A tryptophan sits in a loop of 8-oxo-dGTP diphosphatase from an Acholeplasmataceae bacterium, offering its broad ring to anything that docks nearby. Here an 80-residue helical minibinder is modelled against that site. All structures are computed, as is every verdict on whether binding improves, suffers or holds steady; nothing is measured.

Target: MYKYTLCFIKRDNQVLMINRNKSPWMGCWNGLGGKIEDGENPTQCIKRELVEEANIDESFYDLKFKGIVTWNQEEFGFDGGLYLYIAELKKEINFFYPLKTREGILDFKEIDWVVSNDNYGTSHNIKYFLPYALKSDILREYNCYFEKNILKKVDVKLIAEDYFEKISY

Starting binder: SLADLPPDVQDVMQDNMAFMVFPGPTEDEAEADEDSERGIRARRRRAFVRAQMEQHIKDNLSPENQKKAMKFLRKMMGDN

Modelled complex:
């Protein structure tokens, strides 16, 4: 069971991002999400985090699991991953963006900006997985390979359609 | 290795790794001449990543465990 979740709320050609005012990624734009708490599954975690971080409850979206982002850095003993989601909006949000919150600043960012090669304003290797996640419901693993702190490659693999059923519920 | 550190240090360092999915320099940029535009960008990005990791350590650990985490981070980042 991985410890983290990540979700991008999609609206047209945009995704909702957060620039958090707390560590570890102050000053960078990221998807919504966080750590899975005791007694909850990854889907429950994302639903809770979307309320906590963005004040958006599940009536506003259809939630789609898209796979996992993983990392295995053996030299220092890191082995982990996160559960990746897209939330597709199904009704209008009554907030104006950018929106200042207690967690940081929320804004809808153009997908083309988010995934551009020259983007230094986003965190994570979002450009390596977000286009796949937005285009299809096929479940994938996005395996991040590091040497020390340098990302050397991201291997993209299909995973079984029933993957999430085995680890949830 | 990470497993040899206190549990709260392990958690903080794993948080840092999860967010290190943020692209650091490409291998090409890491090998670039340090005075070139690409070399300067690579150094700036490494400094940013390190600062974020250090801030997370400072925010979430006791002073004693901060020392352990900082030592581990220096090894991971390749510092002397």
């Amino acid at each position: 069971m991985y410890k983290y979740t990540l979700c991008f709320i999609k609206r047209d050609n945009q995704v909702l991002m957060i620039n958090r005012n707390k560590s570890p990624w102050m000053g960078c734009w990221n998807g919504l999400g966080g750590k899975i708490e005791d007694g909850e599954n990854p889907t429950q975690c994302i639903k809770r985090e979307l309320v906590e971080e963005a004040n958006i409850d599940e009536s506003f979206y259809d939630l789609k699991f898209k796979g996992i982002v993983t990392w295995n850095q053996e030299e220092f003993g890191f082995d982990g991953g996160l559960y990746l989601y897209i939330a597709e909006l199904k009704k209008e949000i009554n907030f104006f963006y950018p929106l200042k919150t207690r967690e940081g600043i929320l804004d809808f960012k153009e997908i083309d900006w988010v995934v551009s090669n020259d983007n230094y304003g986003t965190s994570h290797n979002i450009k390596y997985f977000l286009p796949y996640a937005l285009k299809s419901d096929i479940l994938r693993e996005y395996n991040c390979y590091f040497e020390k702190n340098i990302l050397k490659k991201v291997d993209v693999k299909l995973i079984a359609e029933d993957y999430f059923e085995k680890i949830s519920y | 290795s990470l497993a040899d550190l206190p549990p709260d240090v392990q958690d903080v360092m794993q948080d840092n790794m999860a967010f290190m999915v943020f692209p650091g320099p490409t291998e090409d940029e890491a090998e670039a001449d340090e005075d070139s535009e690409r070399g300067i960008r690579a150094r700036r990005r490494r400094a940013f990543v390190r600062a974020q990791m250090e801030q997370h350590i400072k925010d979430n650990l006791s002073p004693e465990n901060q020392k352990k985490a900082m030592k581990f981070l220096r090894k991971m980042m390749g510092d002397n």

The tryptophan is the target's W25. Each round makes substitutions in the parent sequence, the best design so far, and is compared with it.

Round one makes V21A and E54A. In the binder's first helix, V21 packs against the target's W71, H124, N125 and C144, while E54, in the third, has no steady contact. The pair is predicted to be helpful and is carried forward. A21 makes a backbone hydrogen bond to the target's S123, and binder M17 and A30 reach target F146 and I150. A smaller side chain may let the helix settle differently, though E54A could contribute too.

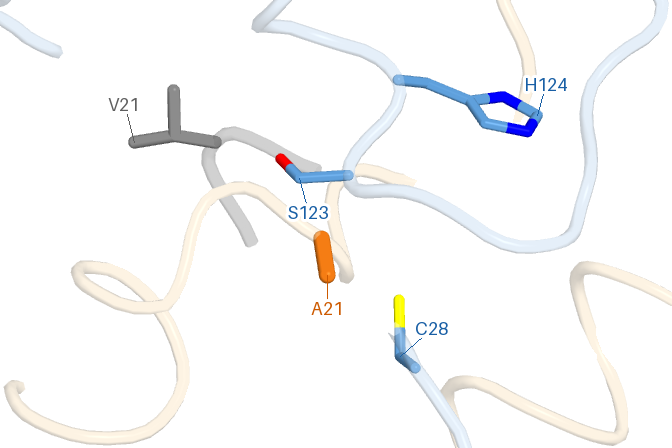
V21A near target C28, S123 and H124, with the old binder laid onto the new pose, the old side chain gray, the new one orange and target residues blue. Only one of the repeated predictions is pictured each time, with dashes for its possible hydrogen bonds; only those that persist from model to model count as bonds in the text.

Next come P23T and Q52N. P23 ends the first helix against the target's F146, and Q52, in the third, hydrogen-bonds to the backbone of target M26. These are predicted to stabilize the complex and join the parent sequence. T23 lies against the target's S123, while N52 bonds to the backbones of both P24 and M26. The shorter amide may suit that loop, and replacing proline frees a backbone NH.

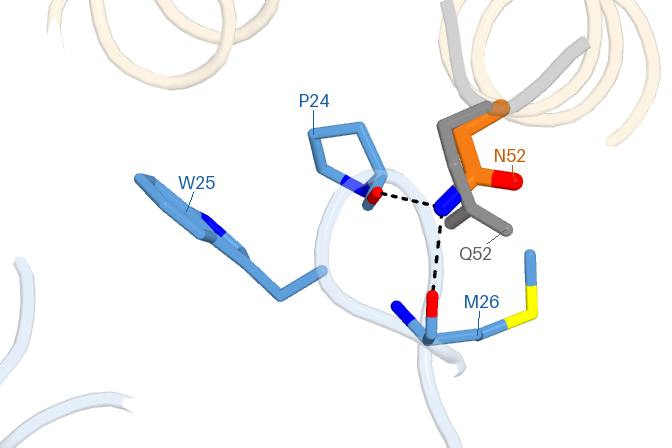
Q52N beside the target's P24, W25 and M26.

Round three combines S1L, F22L and E27Q. S1 has no steady contact, F22 fills a pocket lined by the target's L6, W25, L82, S123, I126 and F129, and E27, in the second helix, forms a salt bridge with target K152. The trio is predicted to be helpful and is kept. L1 now packs on the target's F76, L22 retains W25, L82 and F129, and Q27 hydrogen-bonds to K152. The added nonpolar contact may help, but no substitution can be singled out.

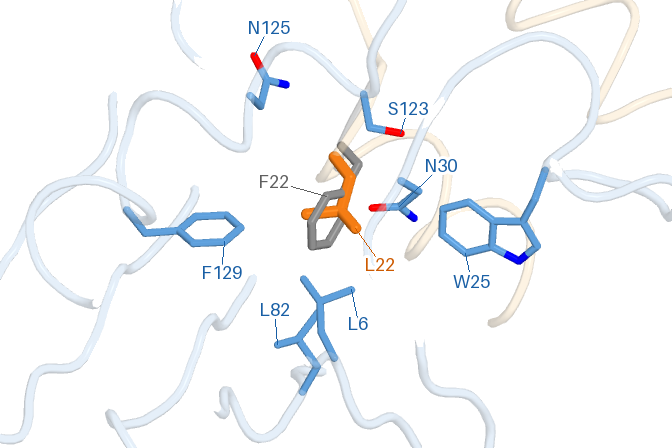
F22L among the target's L6, W25, N30, L82, S123, N125 and F129.

Then come L22K, T23I and D59E. L22 occupies the pocket, T23 hydrogen-bonds to target S123, and D59, in the third helix, bonds to target S23. The prediction is a strongly destabilized complex. E59 keeps its bond, but I23 has no hydroxyl for S123, and K22 loses the target's L82 and F129. A charge in this oily pocket is a likely cost.

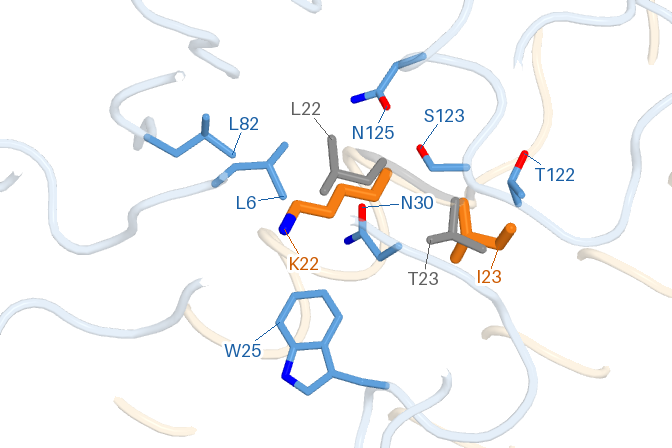
L22K and T23I with target L6, W25, N30, L82, T122, S123 and N125.

Round five pairs M13D with E29Q. In the first helix, M13 rests on the target's F78, while E29, in the second, only grazes target H124. This is predicted to be very harmful. No reliable pose emerges, so contacts cannot explain it, although aspartate is a poor partner for a phenyl ring and tends to weaken helices.

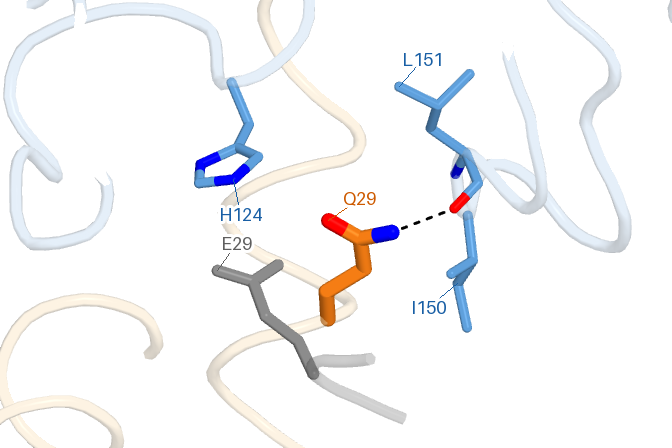
E29Q with the target's H124, I150 and L151.

In round six, F19E and L22Y replace a ring lying on the target's P24 and W25 and the leucine in the pocket. They are predicted to destabilize the complex severely. E19 bonds to the backbone of target W25 but leaves P24, and Y22 reaches the backbone of target G31 while losing its own backbone bonds to H124 and N125. Phenylalanine kept those bonds, so the added hydroxyl may be displacing the chain.

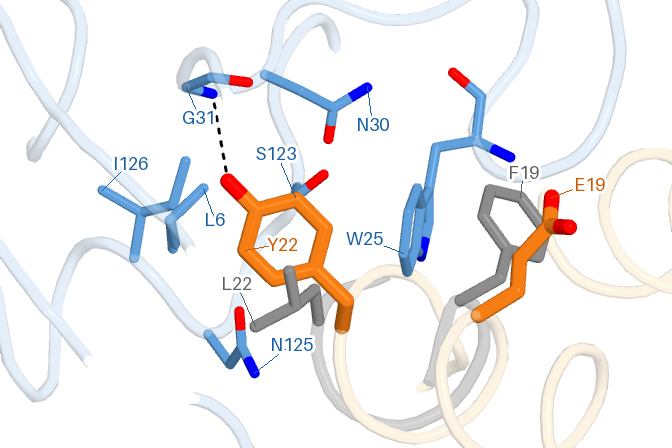
L22Y and F19E with target L6, W25, N30, G31, S123, N125 and I126.

L1V and F19D follow, changing the residue on the target's F76 and the ring on its P24 and W25. The pair is predicted to be harmful. V1 still touches F76, whereas D19, like glutamate, bonds to the W25 backbone and loses P24. A hydrogen bond seems a poor trade for aromatic packing here.

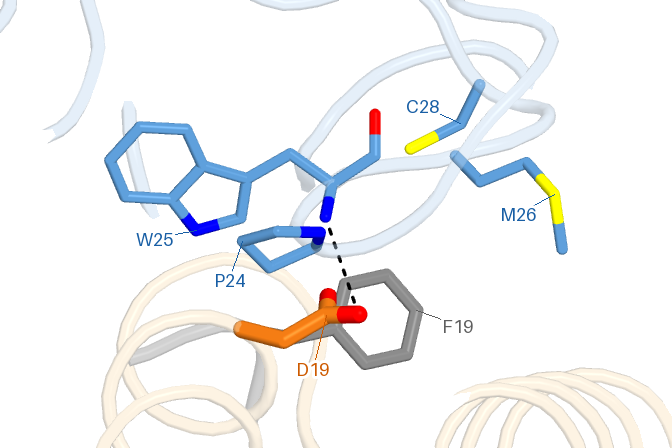
F19D beside the target's P24, W25, M26 and C28.

Round eight makes M13E, M20E and A30R. M13 touches the target's F78, M20 its F146 and N149, and A30 its I150. A large destabilization is predicted. The pose shifts, E13 loses F78, E20 scarcely reaches its partners, and binder L22 loses its backbone bonds, though R30 stays on I150. Charges probably serve these aromatic patches less well than methionines.

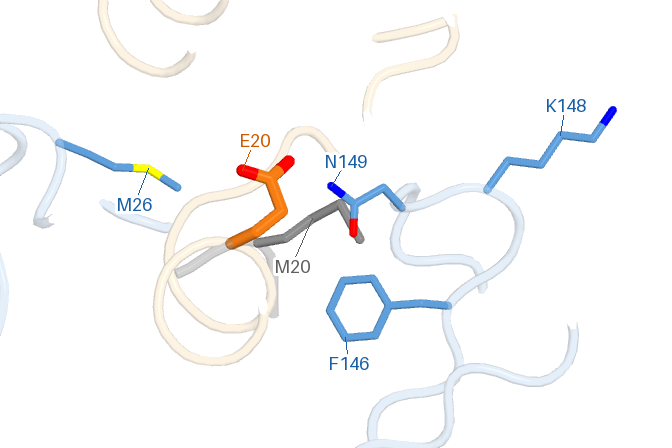
M20E with the target's M26, F146, K148 and N149.

Round nine tries N16R, G24S and T26W. N16 brushes the target's P24. In the loop after the first helix, G24 makes backbone bonds to target H124 and N125, and T26 packs on target L151. The set is predicted to be highly harmful. R16 and S24 bond to the target's N149 and W26 adds Y128, but the backbone bonds at position 24 disappear. The new contacts may come at the expense of the loop's fit.

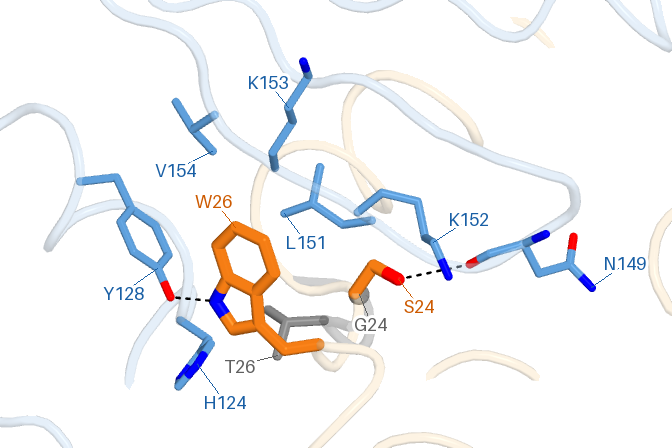
T26W and G24S with target H124, Y128, N149 and L151 through V154.

With L22T and F48T, the substitutions fall on the pocket leucine and a third-helix ring lying against the target's G27 and C28. They are predicted to destabilize the complex. T22 keeps its backbone bonds but no longer packs in the pocket, and T48 has no steady contact. Threonine is probably too small and polar for one or both jobs.

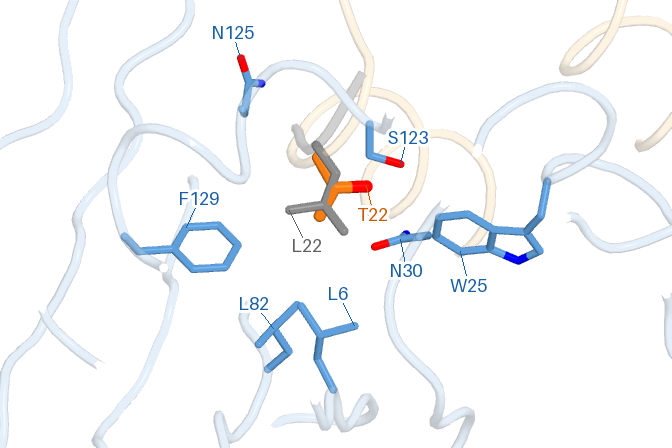
L22T among the target's L6, W25, N30, L82, S123, N125 and F129.

Round eleven makes R41K and R45E in the third helix. Both arginines pack on the target's Y120, with R41 also forming a salt bridge to D118 and R45 bonding to N119 and H124. The changes are predicted to be harmless but bring no clear gain, so the parent sequence stays. The salt bridge goes, yet both new residues touch Y120 and E45 bonds to H124. Packing may matter more than charge here.

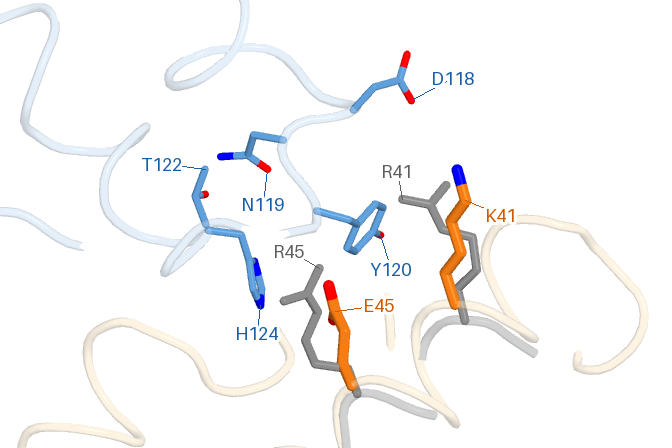
R45E and R41K with target D118, N119, Y120, T122 and H124.

G24Q and A42L come next. G24 bonds to the target's H124 and N125, and A42, in the third helix, just skims target Y120. Predicted stability is essentially unchanged, and neither is adopted. Q24 keeps the N125 bond and adds one to the backbone of target N149, while L42 packs on Y120. Glycine therefore seems dispensable, so merely adding a side chain there is unlikely to explain round nine.

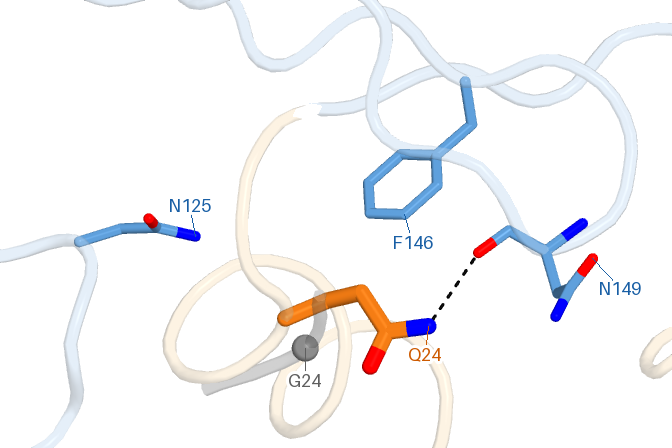
G24Q beside the target's N125, F146 and N149.

Round thirteen brings M17V and A30M. M17 spans the target's W71, F78 and F146, and A30 meets its I150. These are predicted to be harmless, without displacing the parent sequence. V17 gives up F146 but holds the other rings, and M30 stays on I150. Both spots appear to accept nonpolar side chains of different sizes.

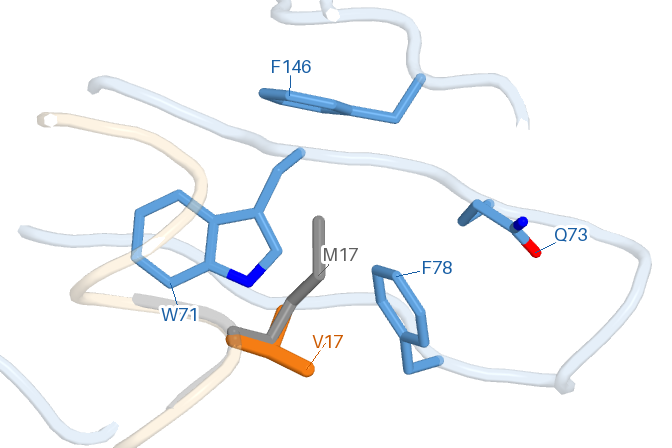
M17V with the target's W71, Q73, F78 and F146.

Then A18M and A21W replace two first-helix alanines, one against the target's Y4, W25 and W71, the other against W71 and F146. The predicted effect is very harmful. M18 keeps the same partners, while W21 extends to target V69, L82, F129 and C144, and binder L22 loses L82. Despite its many contacts, the tryptophan may crowd the neighbouring leucine.

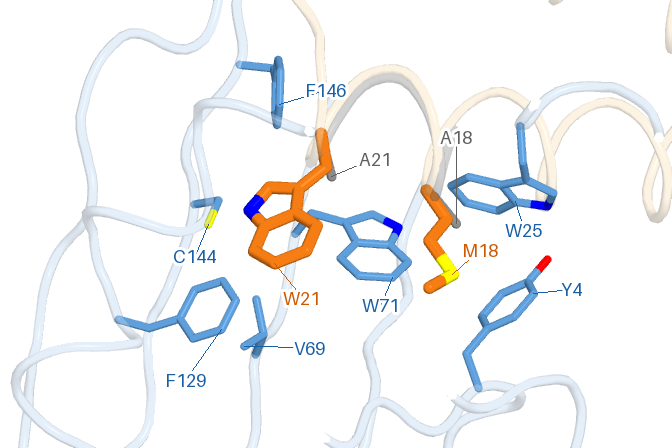
A21W and A18M with target Y4, W25, V69, W71, F129, C144 and F146.

Round fifteen combines A18T, M20W and A30N. A18 sits among the target's Y4, W25 and W71, M20 on its F146 and N149, and A30 on its I150. The complex is predicted to be destabilized. T18 keeps its neighbours and N30 adds a bond to the backbone of target L151, but W20 loses N149, and binder G24 loses its backbone bonds. Added bulk may be nudging the helix out of place.

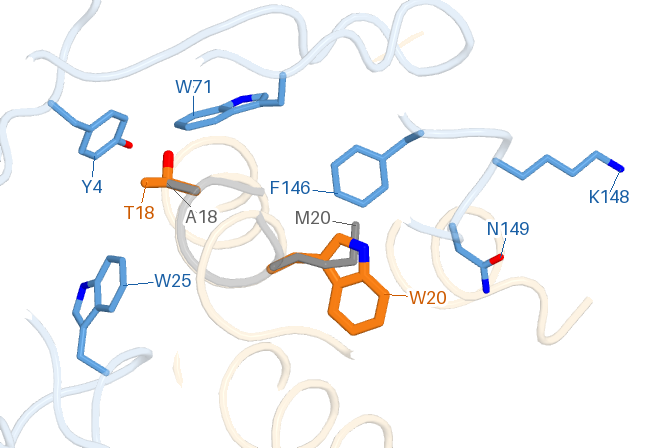
A18T and M20W with target Y4, W25, W71, F146, K148 and N149.

Round sixteen makes N16I and T26G, where N16 grazes the target's P24 and T26 rests on its L151. The pair is predicted to be harmful. I16 finds no steady partner, G26 hardly meets L151, and binder G24 loses its bond to target H124. Glycine may leave the loop too loose.

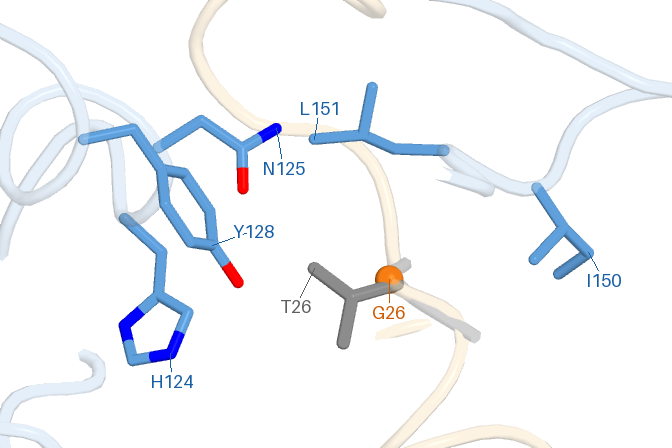
T26G with the target's H124, N125, Y128, I150 and L151.

The best design overall comes from round three and is predicted to stabilize the complex greatly compared with the start. It carries S1L, V21A, F22L, P23T, E27Q, Q52N and E54A.

Final binder: LLADLPPDVQDVMQDNMAFMALTGPTQDEAEADEDSERGIRARRRRAFVRANMAQHIKDNLSPENQKKAMKFLRKMMGDN

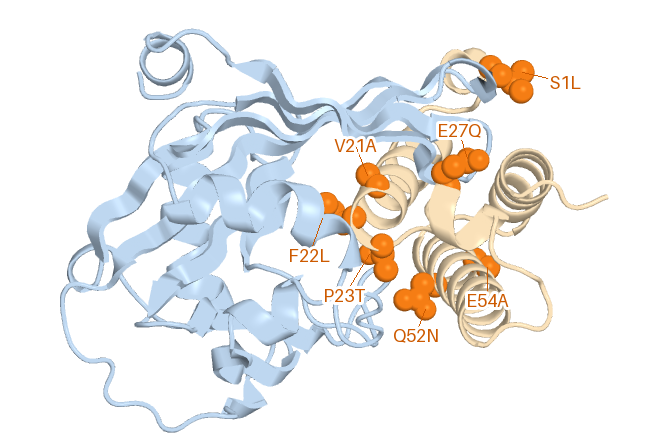
The final complex, with the target pale blue, the binder pale orange and side chains that differ from the start as orange spheres.

Because substitutions came in groups, lessons about single positions are inferences. The predictions favor a nonpolar first helix against the target's aromatic surface: methionine at binder positions 13 and 20, methionine or valine at 17, alanine at 18 and 21, phenylalanine at 19 against target P24 and W25, and leucine in the pocket at 22. They also favor preserving the backbone bonds from binder residues 21, 22 and 24 to target H124 and N125, with threonine at 23 and 26. In the third helix, the preferred design places phenylalanine at 48 and asparagine at 52 against the tryptophan's loop, while positions 41, 42 and 45 look tolerant. The things to avoid, by these predictions, are acids at 13, 19 and 20, charged or polar side chains at 22, and extra bulk at 18 and 21.